The target was a DUF4365 domain-containing protein from Pseudomonadota.

Target sequence: MDALLADSDTKEAYSIAYVCAVAASAGYAVATRHHDRDSIDLTIEAGESMRLKIDIQIKATVNLDGDGTTFRYALKQKNYDDLRIETQTPRILVVLHLPPEKEHWLTILDQELTLRNCAYWVCLTGLPVNDNQTSTTIDVPASNSFNTESLIELMRKSRSGRIS

Starting nanobody, numbered sequentially along the chain: EVQLVESGGGLVQAGGSLRLSCAASGFTGRIIAMYWYRQAPGKEREWVAAILIFGSTFYADSVKGRFTISRDNSKNTVYLQMNSLKPEDTAVYYCNVLVMESKHRLDNYWGQGTQVTVSS

Modelled complex:
Amino acid sequence: MDALLADSDTKEAYSIAYVCAVAASAGYAVATRHHDRDSIDLTIEAGESMRLKIDIQIKATVNLDGDGTTFRYALKQKNYDDLRIETQTPRILVVLHLPPEKEHWLTILDQELTLRNCAYWVCLTGLPVNDNQTSTTIDVPASNSFNTESLIELMRKSRSGRIS
Amino acid sequence: EVQLVESGGGLVQAGGSLRLSCAASGFTGRIIAMYWYRQAPGKEREWVAAILIFGSTFYADSVKGRFTISRDNSKNTVYLQMNSLKPEDTAVYYCNVLVMESKHRLDNYWGQGTQVTVSS
């Protein structure tokens, strides 16, 4: 059953590479953090002087339900509890929406929505604590496409200390 | 356990070419991206080029059209072909590899660096 293991590892690898591609297209460096074994975290840094940083937790899913304006995503409670806390470096969640068919993950040139740049970002800073045990469903605005232009804007906002 | 072995640096006249190599070994995870960075004396390290697991390539504006990053998947080796070299390209060049390890852990590994000196 090598395909099942490869699918899981490939999905995660592709989501990391997607974020790296967006950072590279914007001219930014990436660095790693060793905070949490259950989550994938990258720091994106401006090149020289490196005054501007943003921390990104990365998720990938083949299921991202929405109404055309807002997607809903079930985030593990540990990650929600972590990401809602204000930190010196601004933090966002990036969710890569992948097509259900593994064969379409590699065909980024395809005009299908499941194959184009379908990552979205959200900032959870300041959201309320809750008593959930397993997960919290969060709203991810469909207008928050994660791409080169939006990353540049996010980095610019990080200078002023306010992302949203 | 992870080793990055860089080679190909040296002294070259302006307008010349060099090809850097970096062979990665000893990792257990999946290579997500391979990078070249450089650091000139008295300056901060800057990103130069990237090649991702998809094969996509990206370049800093200062080297576009002159430098080409490539990889040999069979050897886990990344190359930087540097053409039309300028004195401003003088720096120590570093290889960096981003690896997704077991249990979804991300690690960056750095080479020791190789000196490139471009004389006018």
């Amino acid at each position: 059953m090598d395909a099942l293991l490869a699918d899981s590892d490939t999905k995660e690898a592709y989501s990391i590479a997607y974020v790296c591609a967006v950072a590279a297209s914007a001219g930014y460096a990436v660095a790693t953090r060793h905070h949490d074994r259950d989550s994938i975290d990258l720091t994106i840094e401006a090149g020289e002087s490196m005054r501007l940083k943003i921390d990104i937790q990365i998720k990938a899913t083949v299921n991202l339900d929405g109404d055309g304006t807002t997607f809903r995503y079930a985030l593990k409670q540990k990650n929600y509890d972590d990401l809602r806390i204000e930190t010196q470096t601004p933090r966002i969640l990036v969710v890569l929406h992948l097509p259900p068919e593994k064969e379409h993950w590699l065909t980024i040139l395809d005009q299908e929505l499941t194959l184009r740049n379908c990552a979205y970002w959200v900032c959870l800073t300041g959201l309320p604590v809750n008593d959930n045990q397993t997960s919290t469903t969060i709203d991810v605005p469909a207008s928050n496409s994660f791409n080169t232009e939006s990353l540049i804007e996010l980095m610019r906002k990080s200078r002023s200390g306010r992302i949203s | 356990e992870v080793q990055l072995v860089e080679s190909g640096g040296g002294l070259v006249q302006a307008g010349g070419s060099l090809r850097l190599s970096c062979a990665a070994s000893g990792f257990t995870g999946r290579i997500i991206a391979m990078y070249w960075y450089r650091q000139a004396p008295g300056k901060e390290r800057e990103w130069v080029a990237a090649i991702l697991i998809f094969g996509s390539t990206f370049y800093a504006d200062s080297v576009k059209g002159r430098f080409t990053i490539s990889r040999d998947n069979s050897k886990n080796t990344v190359y930087l072909q540097m053409n039309s070299l300028k004195p401003e390209d003088t720096a120590v060049y570093y290889c960096n590899v981003l690896v997704m390890e077991s249990k979804h852990r991300l690690d960056n590994y750095w080479g020791q660096g190789t000196q490139v000196t471009v004389s006018s």

All structures and outcomes described here came from computational prediction, not from measurement.

The first candidate put tyrosine in place of Met100 and glycine in place of Ser102, both in the binder's CDR3. Met100 lay against the target's Asp9, Glu12, Ala13 and Ile16, while Ser102 had no lasting contact. Predicted affinity rose sharply, and this became the reference. Tyr100 kept those neighbours, reached Ile40 and hydrogen-bonded to Asp9 and Glu12. A ring bearing a hydroxyl probably suited this partly greasy, partly acidic patch, although glycine may have contributed.

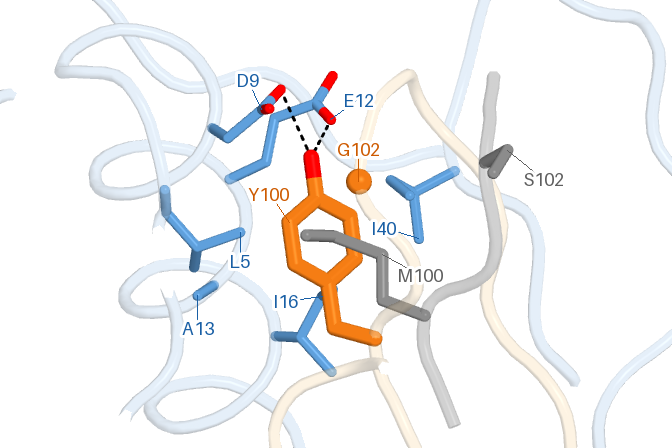
Tyr100 and Gly102 near target Asp9, Glu12 and Ile16, with old side chains gray, new ones orange and target residues blue. These views use one predicted model apiece and draw its polar contacts as dashes; the description keeps to bonds found in a majority of the models.

Next came proline in place of Ile32 in CDR1, with glycine in place of Tyr100. Ile32 rested on the target's helical Ala13, Ile16 and Ala17, beside the tyrosine's patch. The candidate ranked far worse and could not be placed reliably. Either change might have left this helix poorly covered.

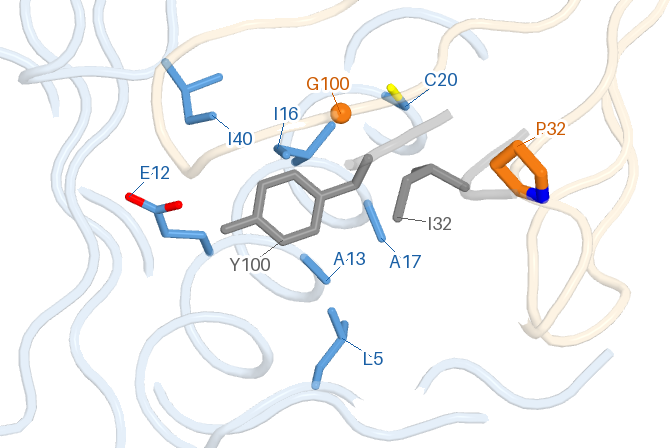
Pro32 and Gly100 overlaid on the earlier pose, near target Ala13, Ile16 and Ala17.

In CDR3, isoleucine was tried in place of Lys103 and phenylalanine in place of Leu106. The backbone of Lys103 hydrogen-bonded to target Asp9, and Leu106 sat among target Ile16, Thr32, Ile40 and Leu42. Predicted binding was much weaker, with no dependable arrangement of the complex. The ring may have been too bulky, but its effect was not isolated.

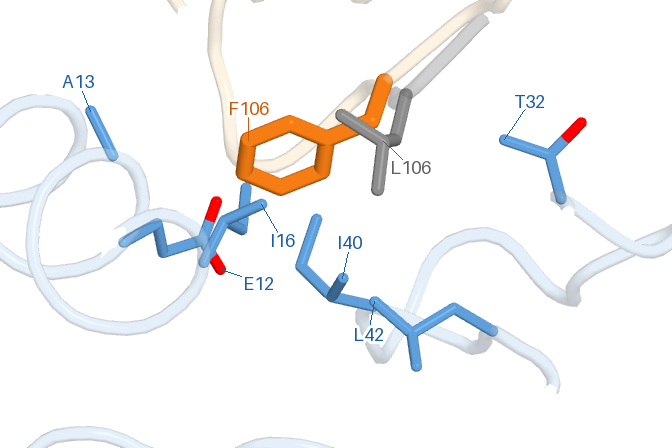
Phe106 overlaid on the earlier pose, among target Ile16, Thr32, Ile40 and Leu42.

Another candidate had glutamate in place of Ile32 and glycine in place of Asp107, a CDR3 residue that only grazed target Thr32. Predicted affinity fell steeply, and the binder's position became uncertain. A charge against the nonpolar helix face that Ile32 had covered would be costly, and glycine might also have loosened the loop.

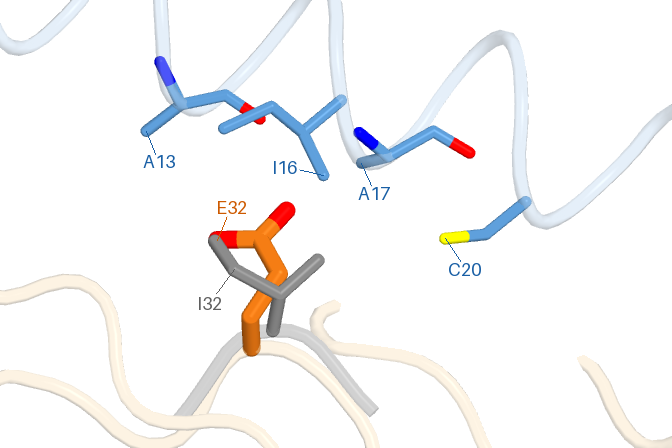
Glu32 overlaid on the earlier pose, beside target Ala13, Ile16 and Ala17.

Glycine in place of Lys103 was then combined with aspartate in place of Arg105. The lysine bonded to target Asp9 through its backbone, and the arginine lay near the like-charged target Arg37. The ranking hardly moved, and the reference stayed. Gly103 kept the backbone bond, suggesting that the lysine side chain was dispensable. Asp105 brushed target Ile40, and removing the repulsion brought no net gain.

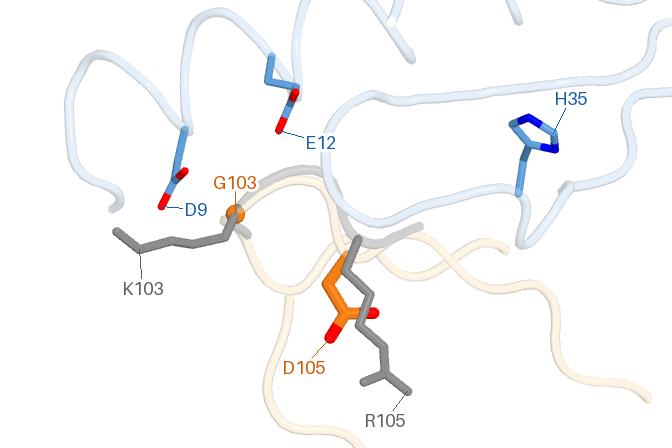
Gly103 and Asp105 with target Asp9, Glu12 and His35.

The next changes were leucine in place of Tyr100 and isoleucine in place of Leu106, two residues that shared the target's Ile16 and Ile40. This candidate ranked much worse and yielded no trustworthy pose. Leucine could not supply the tyrosine's hydrogen bonds, and isoleucine, which branches nearer the backbone, may have fitted poorly.

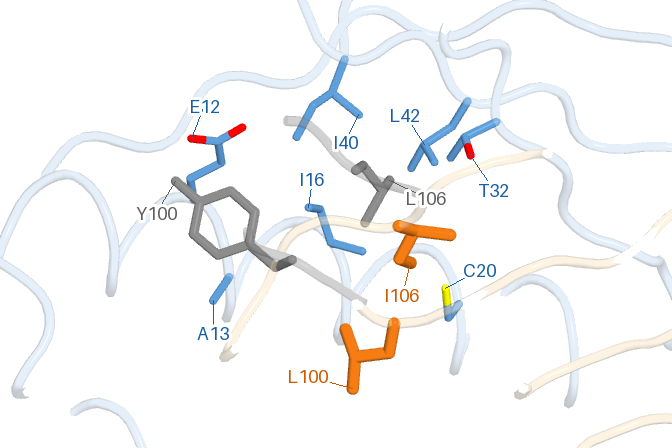
Leu100 and Ile106 near target Glu12, Ile16, Ile40 and Leu42.

In CDR1, isoleucine went in place of Arg30, which leaned on Leu5 in a target loop. Predicted binding was stronger, and the change was carried into a new reference. Ile30 touched Leu5 only lightly, while the binder's Asp107 gained contact with target His34. A nonpolar residue may have suited the leucine's surroundings, but the contacts did not clearly explain the gain.

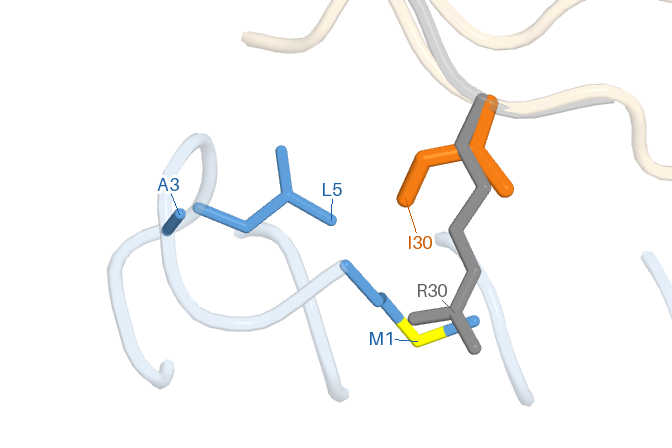
Ile30 in place of Arg30, near target Met1, Ala3 and Leu5.

Valine in place of Phe58 was paired with leucine in place of Tyr100. Phe58, in CDR2, covered the target's helical Ala21, Ala24 and Ser25, and Tyr100 still bonded to Asp9 and Glu12, with Leu5 also among its neighbours. Predicted affinity dropped greatly, and no reliable complex emerged. Losing both rings probably weakened two separate parts of the interface.

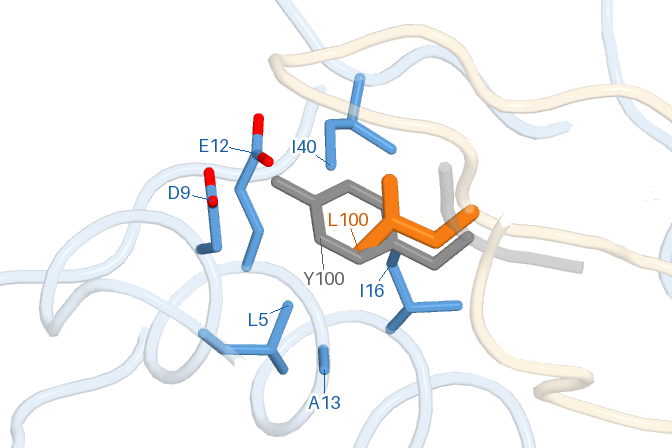
Leu100 in place of Tyr100, near target Asp9, Glu12 and Ile16.

The following candidate carried leucine in place of His104 and lysine in place of Asp107. His104, in CDR3, hydrogen-bonded to target Glu12 and touched Asp38 and Ser39, while Asp107 bonded to target His34. Predicted binding was about the same, so neither change was kept. Leu104 lay against target Asp38, Ser39 and Ile40, Lys107 skimmed Thr32, and Tyr100 lost its bond to Asp9. New nonpolar contact may have offset the missing hydrogen bonds.

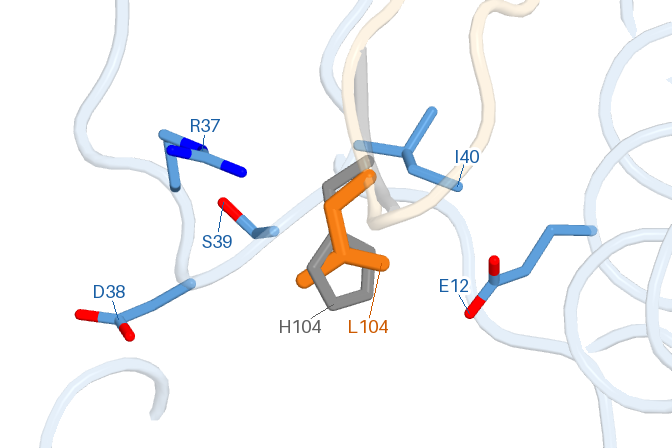
Leu104 in place of His104, near target Glu12, Asp38, Ser39 and Ile40.

Leucine in place of Tyr100 was then tested alone, at the position linking the target's acidic pair with its Leu5, Ala13, Ile16 and Ile40. The candidate ranked worse. Leu100 reached only Glu12, Ala13 and Ile16 and made no hydrogen bonds, and the binder's Lys103 and His104 lost their backbone bonds to Asp9 and Glu12. Tyrosine thus seemed to steady the loop as well. Since this loss was milder than in the earlier pairs, Ile106 and Val58 had probably done harm of their own.

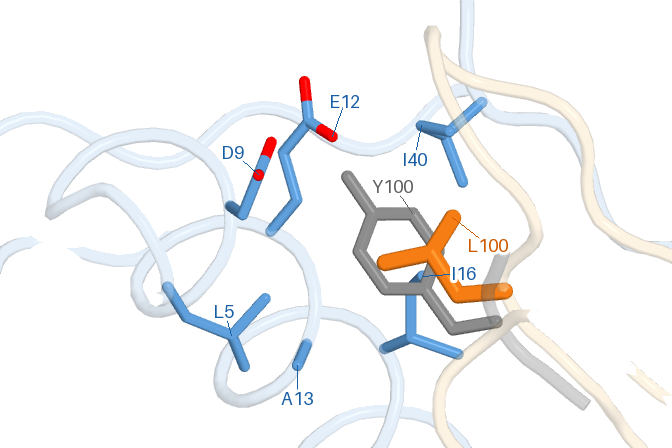
Leu100 as a single change, with target Asp9, Glu12, Ala13 and Ile16.

Another single change put leucine in place of Phe58, the ring over target Ala21, Ala24 and Ser25. Predicted affinity fell a long way. Leu58 retained both alanines but missed Ser25, and the binder's Asp107 lost its hold on target His34. Such small target side chains probably formed a shallow surface that a broad ring covered better.

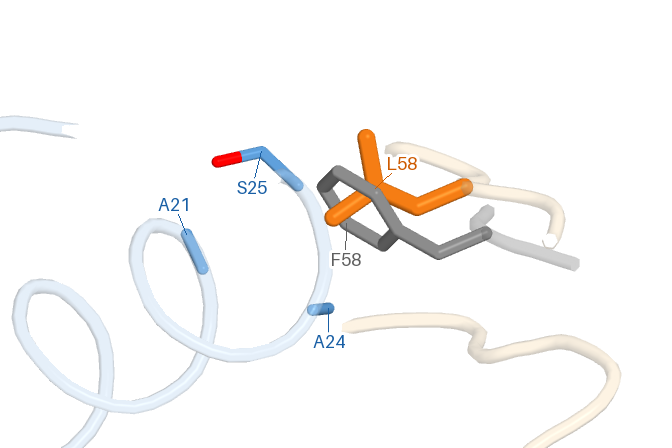
Leu58 in place of Phe58, facing target Ala21, Ala24 and Ser25.

Isoleucine in place of Phe58 came next, with alanine in place of Gly102, which had only slight contact with target Asp9. Predicted binding was far weaker. Ala102 settled against Asp9, but of the ring's three partners Ile58 kept only Ala24. Poorer coverage of the helix was the likelier cause, though the changes were not separated.

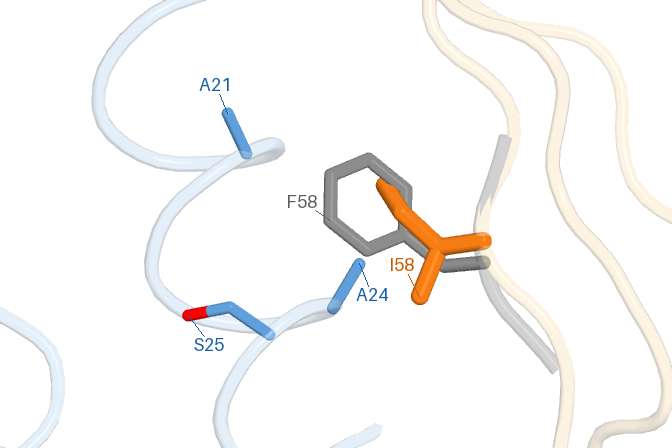
Ile58 in place of Phe58, facing target Ala21, Ala24 and Ser25.

A further candidate had asparagine in place of Tyr100 and tyrosine in place of Arg105. Tyr100 held the target's Asp9 and Glu12, whereas Arg105 only brushed target Arg37 and Ile40. It ranked far below the reference, and its placement was unreliable. Asparagine can donate hydrogen bonds but probably lacked the reach and nonpolar surface needed, while the part played by Tyr105 remained unknown.

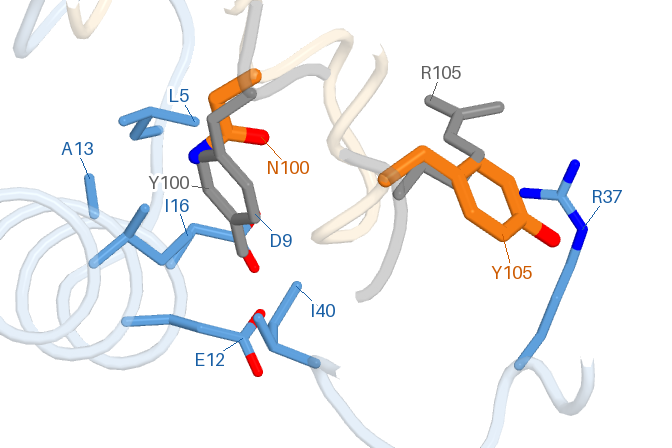
Asn100 and Tyr105 overlaid on the earlier pose, near target Asp9, Glu12, Arg37 and Ile40.

Methionine was introduced in place of Ile53 in CDR2, and tyrosine in place of Glu101 in CDR3. Ile53 just reached target Ala17, and Glu101 had no regular partner. Predicted affinity rose, and both changes entered the reference. Met53 made firmer contact with Ala17, perhaps through its longer, flexible side chain. Tyr101 stayed clear of the target, but removing a negative charge near an acidic region might also have helped.

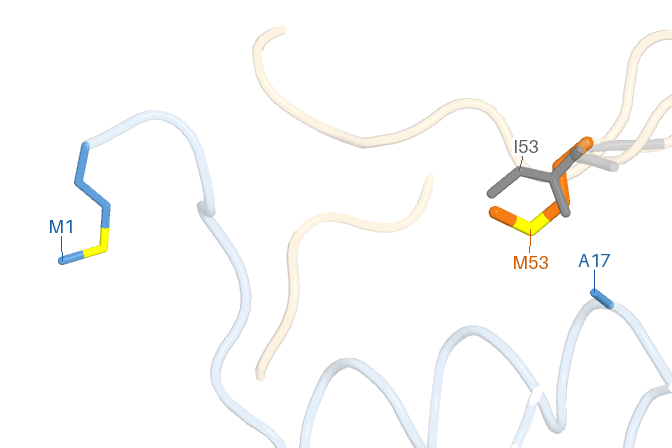
Met53 in place of Ile53, with target Met1 and Ala17.

Phenylalanine in place of Tyr100 was combined with proline in place of Gly102. The tyrosine bonded to target Asp9 and Glu12, and the glycine grazed Leu5 and Asp9. Predicted binding was weaker. Phe100 still touched Asp9, Glu12, Ala13 and Ile16 but formed no hydrogen bonds, and Pro102 met Asp9. The backbone bonds of the binder's Lys103 and His104 vanished too. This suggested that the hydroxyl mattered, although proline could have reshaped the loop.

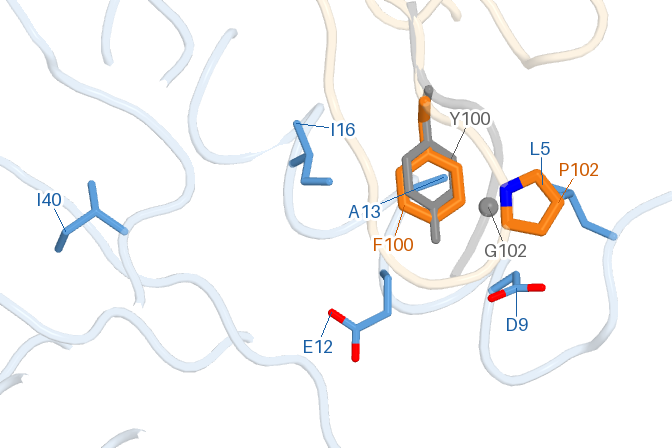
Phe100 and Pro102 near target Asp9, Glu12, Ala13 and Ile16.

Methionine was also tried in place of Phe58, which covered target Ala21, Ala24 and Ser25, together with serine in place of Gly102, which skirted Leu5 and Asp9. The candidate ranked far worse. Met58 kept all three partners and Ser102 touched Asp9, so lost contacts did not explain the result. A flexible chain may have been a poor substitute for a rigid ring, or serine may have constrained CDR3.

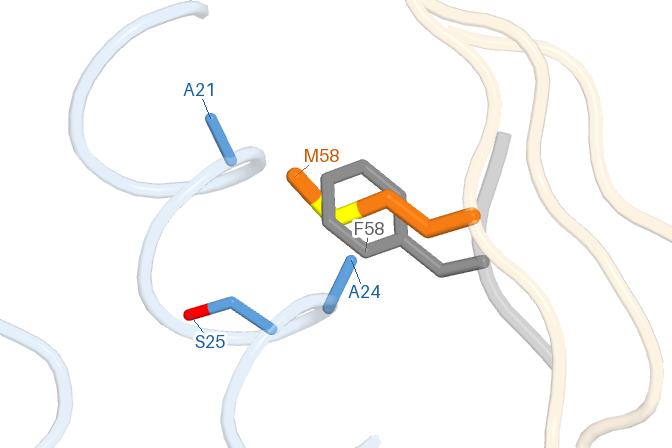
Met58 in place of Phe58, facing target Ala21, Ala24 and Ser25.

The best design overall therefore differed from the start by Ile30, Met53, Tyr100, Tyr101 and Gly102. It ranked far better than the starting nanobody, and its interface was predicted with confidence.

Final sequence: EVQLVESGGGLVQAGGSLRLSCAASGFTGIIIAMYWYRQAPGKEREWVAAILMFGSTFYADSVKGRFTISRDNSKNTVYLQMNSLKPEDTAVYYCNVLVYYGKHRLDNYWGQGTQVTVSS

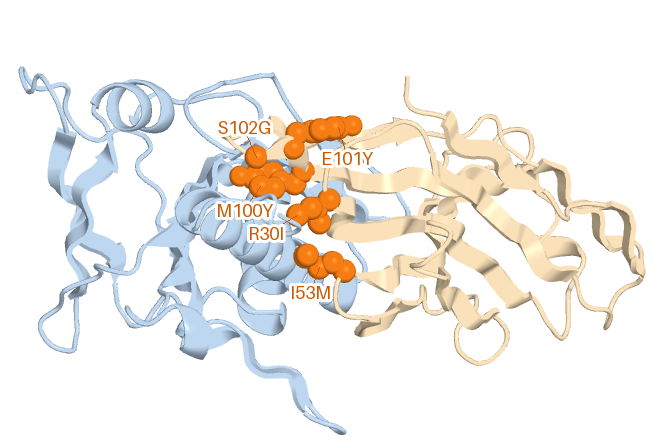
The final complex, with the target pale blue, the binder pale orange and the changed side chains as orange spheres.

The predictions favored a binder that covered the target's alanine-rich helix with nonpolar side chains and hydrogen-bonded to its acidic end. Binder position 100 did best with tyrosine, which met both needs at target Asp9, Glu12 and Ile16. Position 58 favored phenylalanine over target Ala21, Ala24 and Ser25. Ile32 and Leu106 appeared worth keeping around target Ile16, though they were changed only in pairs. The binder's Trp47, Leu52 and Phe54 added further contact but were never varied.

At the edges, the predictions favored isoleucine at binder position 30 and the pairing of Met53 with Tyr101, while positions 103, 104, 105 and 107 tolerated some substitutions. They argued against aliphatic replacements for Phe58 or Tyr100 and, less certainly, against charge or proline at 32, a different shape at 106, and anything larger than glycine at 102.